The target was a DUF433 domain-containing protein from unclassified Acidobacteriota, possibly one domain of a larger chain. Its binding site ran from the strands, loops and short helices of the N-terminal half onto the helical C-terminal region.

Target sequence: MITLETTQNVPLTLTENGTIRVTGSRVSLEAVVYQYEQGNSAEQIHESFPSLRLADIHAVISYYLNHREQVNEYLRDQEKKARAVREDIESDPVYKARVDELRQRIKSRYNSQRPAE

Starting minibinder, 90 residues: MTEYEKIKEKFIEKLESSVEDVDEEDKKKLLEIGELVFDNIPFDGLKNGKLTLEQIEYAIEYAKKLYSGVPQFIILIIIETIFEVMEELQ

The predicted pose of the binder on its target:
């Protein structure tokens, strides 16, 4: 009779700064969950983050589905921290002016690729 | 070497070129943060020209949670270099 191991480690690592990444990579838990919540399959997520193993993406999705409340609480806390960082960055007028230029370049490029209405 | 690794290497080389006149501490921060940001943007969007500024900013916000005291010029160089790479891939 073949005996299969019925447990496995979740490929998530908690850093000293309180962030969570996919083990063995620099890819954040947020990046994977965000892609999943946009309706992307594990294979599509792998196209976005090719440094990840497909098996690890599936394991992260499974962990998320089994721990939605806790993961969503973590993600909300991380979003609060990210918002604070963004507000600090955007308070610099030189930075804001340069980013606004980049936004306009992106808009111009997008519009040039669309049919005229 | 994978397509991802080749394009990431090109991105890192462009970052290094952008800061030859910058002190070693800021250069080290630029390369570490740039690598982290690159790993946290959707690569398929980079390749097909659909990567948005919001997606880059999200990766930067994540990276800044791991690094304190990041000069704004480092952030701008990373953003501009990502767009240069994306434009060249078209």
């Amino acid at each position: 009779m073949i005996t299969l191991e019925t447990t496995q480690n979740v490929p998530l690592t908690l850093t000293e700064n309180g962030t969570i990444r996919v083990t063995g990579s620099r890819v954040s838990l947020e990046a994977v969950v965000y892609q999943y919540e946009q309706g992307n399959s594990a294979e599509q997520i792998h196209e976005s983050f090719p440094s990840l193993r497909l098996a690890d993406i599936h394991a992260v999705i499974s962990y998320y589905l089994n721990h939605r409340e806790q993961v969503n609480e973590y993600l909300r806390d991380q979003e609060k921290k990210a918002r604070a960082v963004r507000e600090d960055i955007e308070s610099d007028p030189v930075y804001k002016a340069r980013v606004d230029e980049l936004r306009q370049r992106i808009k111009s490029r997008y519009n040039s690729q669309r049919p005229a209405e | 070497m994978t397509e991802y690794e080749k394009i990431k290497e090109k991105f890192i080389e462009k970052l290094e070129s952008s800061v030859e006149d910058v002190d070693e501490e800021d250069k080290k921060k630029l390369l570490e943060i740039g690598e982290l940001v690159f790993d946290n943007i959707p690569f398929d969007g980079l390749k097909n020209g659909k990567l948005t500024l919001e997606q880059i900013e999200y990766a930067i916000e994540y990276a800044k949670k791991l690094y304190s005291g990041v000069p704004q010029f480092i952030i701008l160089i990373i953003i501009e270099t990502i767009f240069e790479v994306m434009e060249e891939l078209q």

All structures and mutation effects described here were inferred from computational predictions, not measured.

## Step 1: positions 35 and 36

Mutating the binder's Glu35 to Met and Leu36 to Lys was predicted to be severely damaging. Both positions lost contact with target Arg26, including Glu35's salt bridge, and the binder took a different pose, pairing Lys36 with target Glu30. Positive charge at position 36 may have suited the arginine poorly.

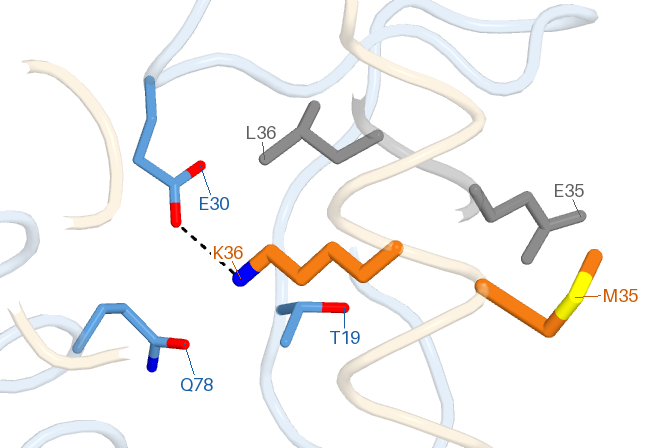
Leu36 to Lys and Glu35 to Met near target Thr19, Glu30 and Gln78 (blue), with old side chains (gray) overlaid on the new pose and its side chains (orange). In every panel, a dashed line is a polar contact in that particular model; the discussion ignores those that don't recur across predictions.

## Step 2: positions 43 and 90

With Phe43 to Leu and Gln90 to Asp, the design was predicted to bind far worse than the start. Leu43 kept the backbone hydrogen bond to target Ser48, and Asp90 gained a salt bridge to target Arg109. However, the binder's Asp44 lost its own hydrogen bond to that serine, possibly contributing to the drop.

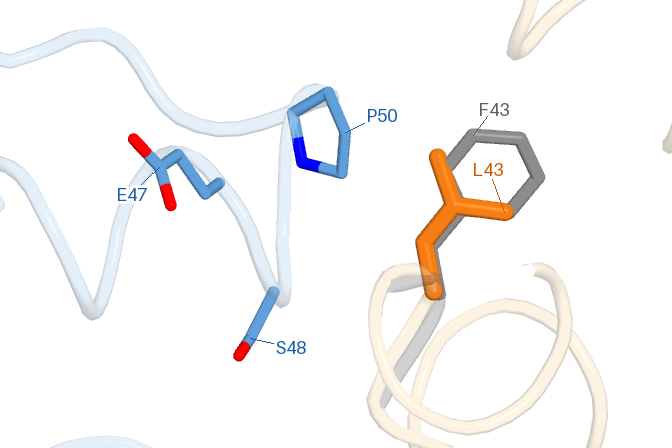
Phe43 to Leu beside target Glu47, Ser48 and Pro50.

## Step 3: positions 72 and 80

Gln72 to Glu with Glu80 to Asp worsened predicted binding. The pose shifted, with Glu72 pairing with target Arg103 and the shorter acid at position 80 trading target Arg98 for Arg105 and Arg109. These bridges apparently did not compensate for the binder's Leu76 leaving target Tyr95 and Arg98.

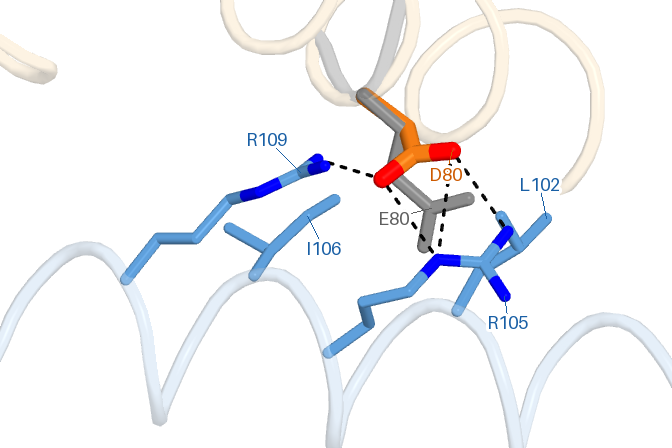
Glu80 to Asp near target Arg105 and Arg109, with the old binder overlaid on the new pose.

## Step 4: positions 35, 57, 65 and 73

Glu35 to Lys, Glu57 to Trp, Lys65 to Arg and Phe73 to Asp were together predicted to be advantageous. Trp57 lay against target Arg86 and Ile89, replacing an acid that had paired with target Arg103 but sat near the like-charged Glu90. Arg65 kept the polar links to target Glu30 and Gln78 and added packing against Gln78 and Lys81, while Asp73 made a backbone hydrogen bond to target Tyr95.

Lys35 placed a positive charge near target Arg26, but the binder's Glu32 took over the salt bridge. Broader packing plausibly helped, though no mutation was isolated. All four were carried forward.

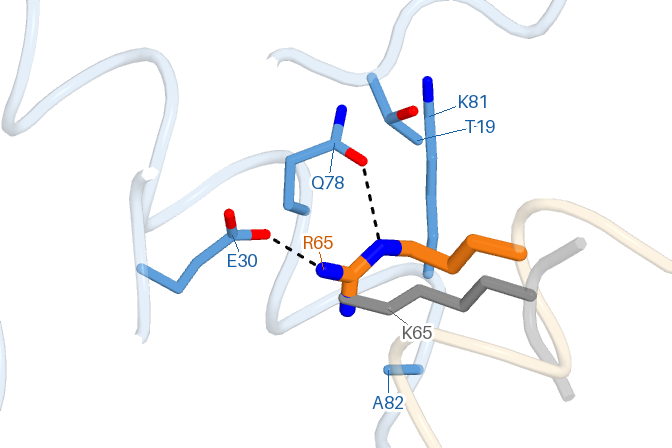
Lys65 to Arg among target Glu30, Gln78 and Lys81.

## Step 5: positions 4, 39, 65 and 72

A variant with Tyr4 to Met, Asp39 to Glu, Arg65 to Ile and Gln72 to Met was predicted to bind far worse than the best design so far. It could not be placed reliably, leaving the cause uncertain, although isoleucine could not have reproduced arginine's polar links to target Glu30 and Gln78.

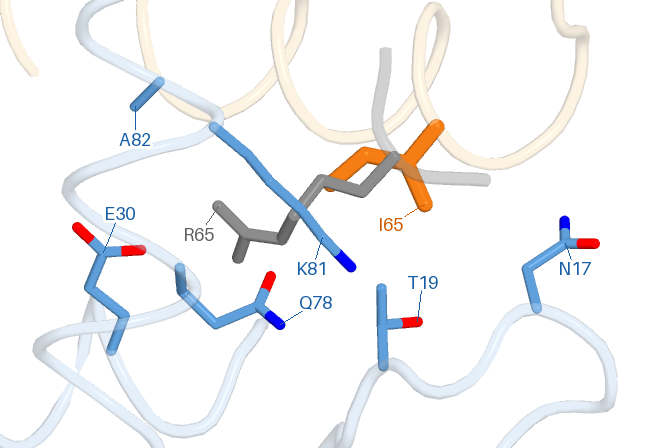
Arg65 to Ile with target Glu30, Gln78 and Lys81.

## Step 6: positions 4, 57, 61 and 65

Tyr4 to Gln, Trp57 to Gln, Glu61 to Phe and Arg65 to His were predicted to be damaging. Gln57 only grazed the target, and His65 retained target Lys81 but lost Glu30 and Gln78. Phe61 covered target Val85, Arg86 and Ile89, seemingly too little to offset those losses.

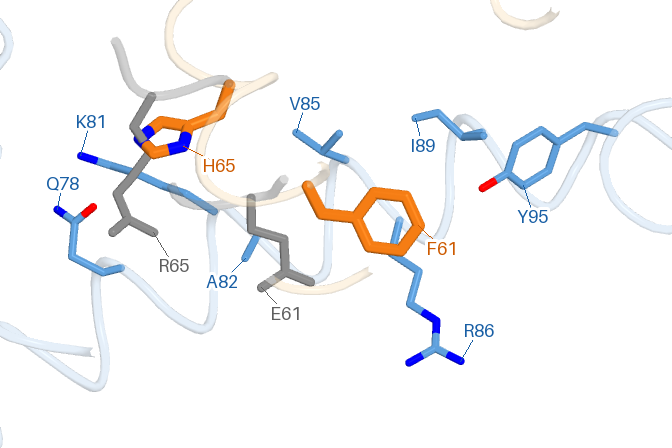
Glu61 to Phe and Arg65 to His along target Gln78, Lys81, Val85 and Ile89.

## Step 7: positions 39, 43, 65 and 90

Predicted binding fell sharply with Asp39 to Tyr, Phe43 to Asn, Arg65 to Val and Gln90 to Tyr. No dependable pose emerged. The set removed salt-bridge partners for target Arg26 and Glu30 and a ring against Pro50, any of which might have mattered.

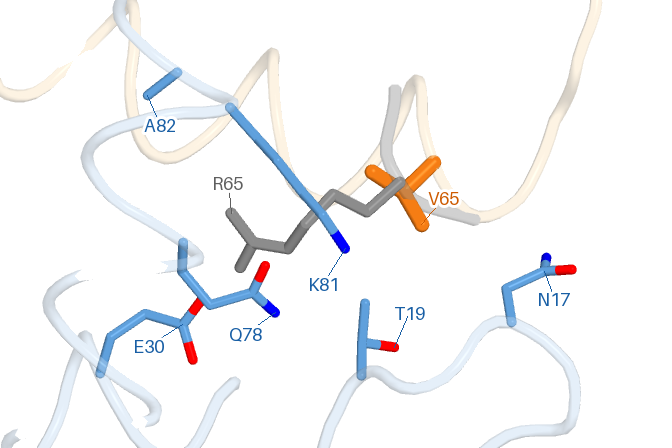
Arg65 to Val with target Glu30, Gln78 and Lys81.

## Step 8: positions 40, 43, 80 and 84

Combining Asn40 to Tyr, Phe43 to Gln, Glu80 to Gln and Glu84 to Asp was predicted to be highly damaging, and the binder's placement was uncertain. Asn40 had hydrogen-bonded to the target backbone at Arg26 and Ser28, a close fit that a bulky tyrosine probably could not match, though the other mutations may have contributed.

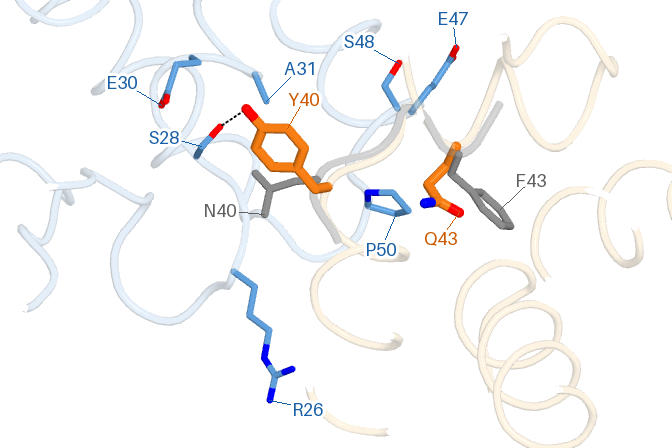
Asn40 to Tyr and Phe43 to Gln with target Arg26, Ser28, Ser48 and Pro50.

## Step 9: positions 66 and 73

The design carrying Leu66 to Phe and Asp73 to Asn was predicted to bind worse. Phe66 extended its contact from target Thr19 to Thr15 and Asn17, and Asn73 preserved the backbone hydrogen bond to target Tyr95. These contacts did not explain the decline.

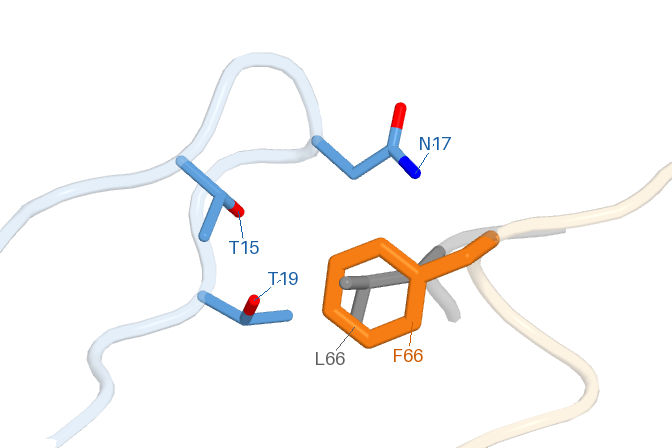
Leu66 to Phe beside target Thr15, Asn17 and Thr19.

## Step 10: positions 61 and 80

Glu61 to Leu and Glu80 to Gln were predicted to be tolerated, but brought no gain and were not kept. Leu61 stayed against target Val85, while Gln80 gave up the salt bridge to target Arg98, suggesting that this bridge was dispensable.

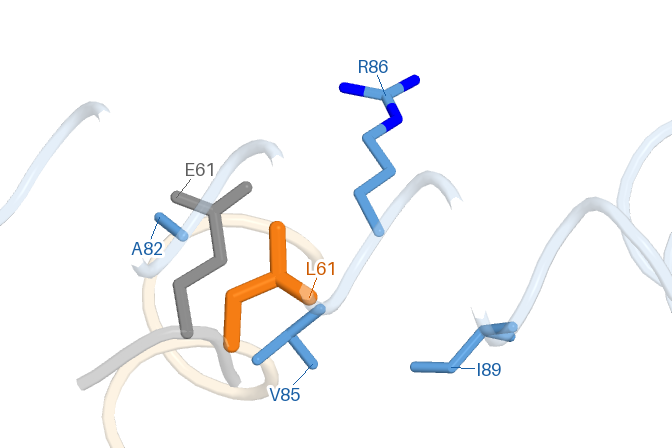
Glu61 to Leu facing target Ala82, Val85 and Arg86.

## Step 11: positions 32 and 83

Changing Glu32 to Val and Phe83 to Lys was predicted to be damaging. Val32 lost the salt bridge to target Arg26, and Lys83 lost the ring's hydrophobic contact with target Ile106. Either loss could have been responsible.

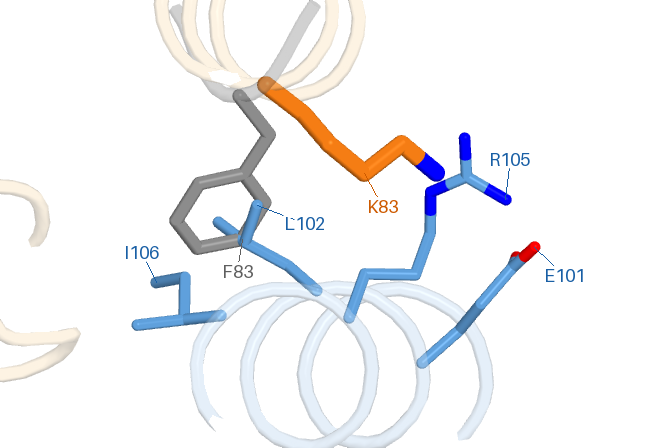
Phe83 to Lys near target Leu102, Arg105 and Ile106.

## Step 12: positions 36 and 61

With Leu36 to Asp and Glu61 to Pro, the design was predicted to bind better. Where leucine had merely rested against target Arg26, Asp36 formed salt bridges to both Arg21 and Arg26. Pro61 kept the packing against target Ala82 and Val85, and the binder's Tyr62 gained a hydrogen bond to target Arg21.

The binder's Asp39 and Arg65 lost their salt bridges, but matching an acid to the arginine pair and an uncharged residue to the nonpolar patch may have outweighed that. Both mutations joined the best design so far.

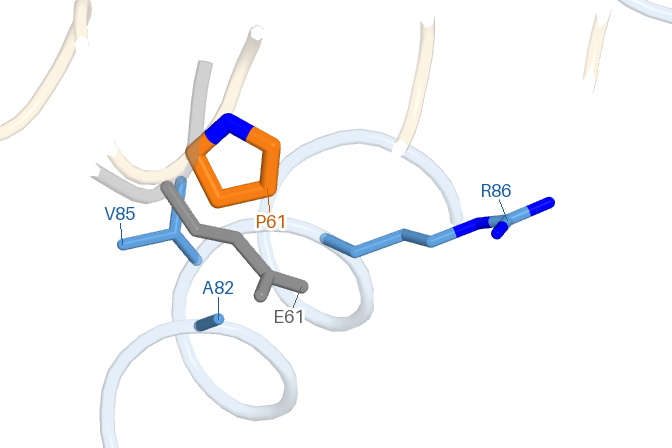
Glu61 to Pro facing target Ala82, Val85 and Arg86.

## Step 13: positions 36 and 44

Asp36 to Glu with Asp44 to His lowered predicted binding. Glu36 still bridged both target arginines, but the binder's Tyr62 lost its hydrogen bond to target Arg21. His44 touched target Glu47 and no longer bonded to Ser48. The shorter side chains may have suited these hydrogen bonds better.

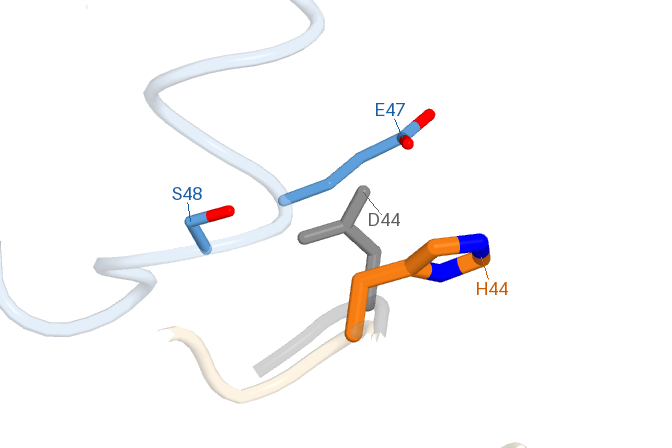
Asp44 to His beside target Glu47 and Ser48.

## Step 14: positions 41 and 44

Ile41 to Asp and Asp44 to Glu were predicted to be severely damaging. Without a trustworthy pose the cause was unclear. Ile41 had only brushed target Ser48 and Phe49, but an acid there may have disturbed the binder's loop or added repulsion near target Glu47.

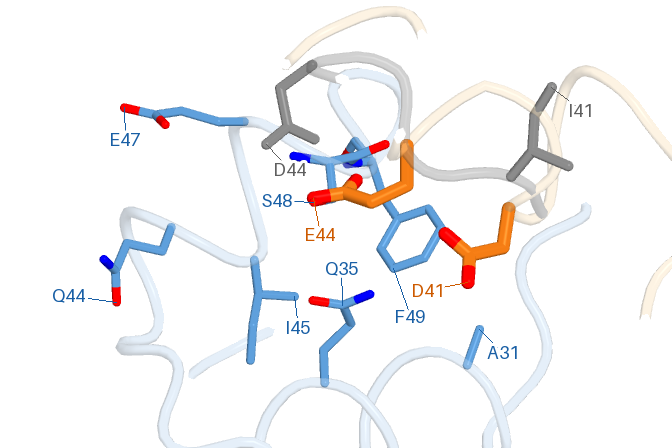
Ile41 to Asp and Asp44 to Glu, overlaid on the earlier pose near target Glu47, Ser48 and Phe49.

## Step 15: positions 44, 58, 66 and 72

Asp44 to Asn, Tyr58 to Arg, Leu66 to Val and Gln72 to Asn left predicted binding about level and were not adopted. Asn44 preserved the hydrogen bond to target Ser48. Arg58 kept target Tyr34 but lost Glu30, perhaps balanced by Val66's backbone hydrogen bond to target Asn17 and Asn72's added contact with target Tyr95.

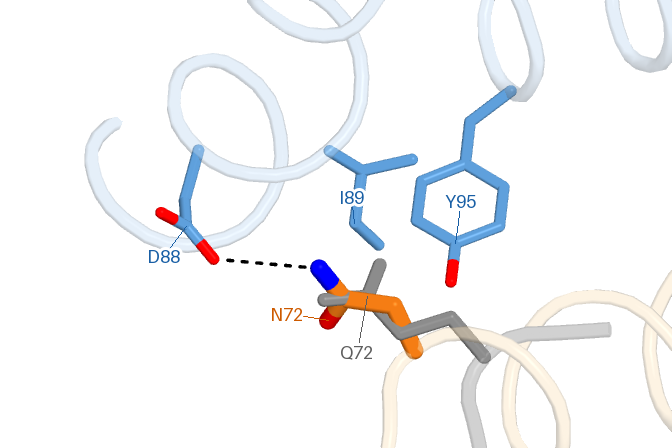
Gln72 to Asn near target Asp88, Ile89 and Tyr95.

## Step 16: positions 4 and 39

After Tyr4 to Arg and Asp39 to Glu, the design was predicted to bind far worse. Arg4 still met target Pro50, and Glu39 stayed against target Arg26 while adding a hydrogen bond to Ser51. The contacts offered little explanation, since those lost elsewhere had also disappeared in step 15 without a net penalty.

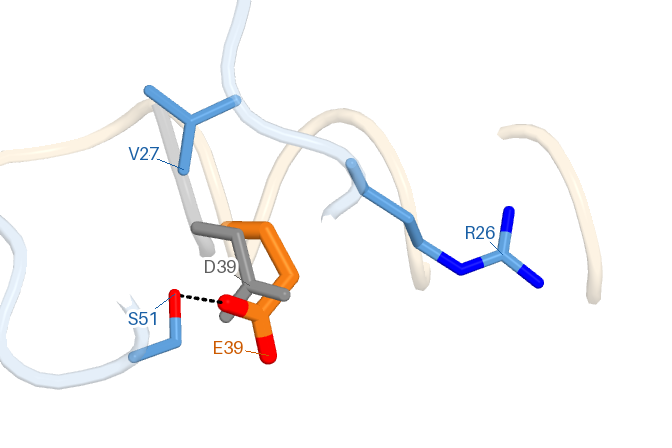
Asp39 to Glu beside target Arg26, Val27 and Ser51.

## Step 17: positions 58, 66, 72 and 87

Tyr58 to Arg, Leu66 to Val, Gln72 to Asn and Glu87 to Lys were predicted to be roughly neutral and were not retained. Arg58 again kept only target Tyr34, and Asn72 touched target Ile89 and Tyr95. Neither Val66 nor Lys87 made lasting contact, suggesting that Glu87's salt bridge to target Arg109 was not essential.

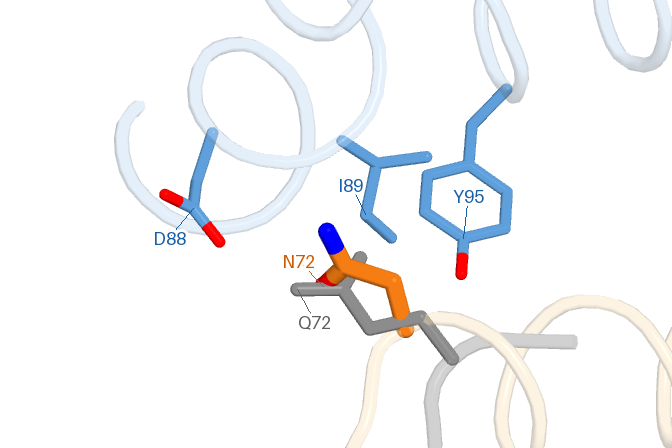
Gln72 to Asn with target Asp88, Ile89 and Tyr95.

## The resulting design

The best design overall came from step 12 and was predicted to bind better than the start. It carried Glu35 to Lys, Leu36 to Asp, Glu57 to Trp, Glu61 to Pro, Lys65 to Arg and Phe73 to Asp.

Final sequence: MTEYEKIKEKFIEKLESSVEDVDEEDKKKLLEIGKDVFDNIPFDGLKNGKLTLEQIWYAIPYAKRLYSGVPQDIILIIIETIFEVMEELQ

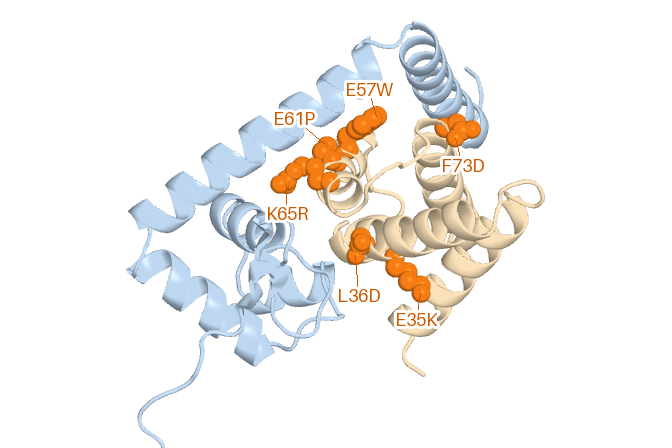
The final complex, with the target pale blue, the binder pale orange and mutated side chains as orange spheres.

Because every step combined mutations, preferences at single positions remained inferences. The predictions favored acids at binder positions 32 and 36, facing the target's Arg21 and Arg26 patch. They also favored small hydrogen-bonding residues: Asn40 against target Arg26 and Ser28, and Asp or Asn at position 44 against target Ser48. Aromatic Tyr4 and Phe43 against target Pro50 were best left alone, as was Asp39.

Along the target's C-terminal helices, the predictions favored a large ring at binder position 57 against target Arg86 and Ile89, a compact nonpolar residue at 61 against Ala82 and Val85, a long hydrogen-bond donor at 65 reaching Gln78, and a hydrophobic ring at 83 against Ile106. Binder positions 58 and 87 appeared more forgiving. Predicted binding suffered in variants that shortened Arg65, put Glu or His at position 44, or charged Ile41 or Phe83, and new salt bridges alone did not ensure a gain.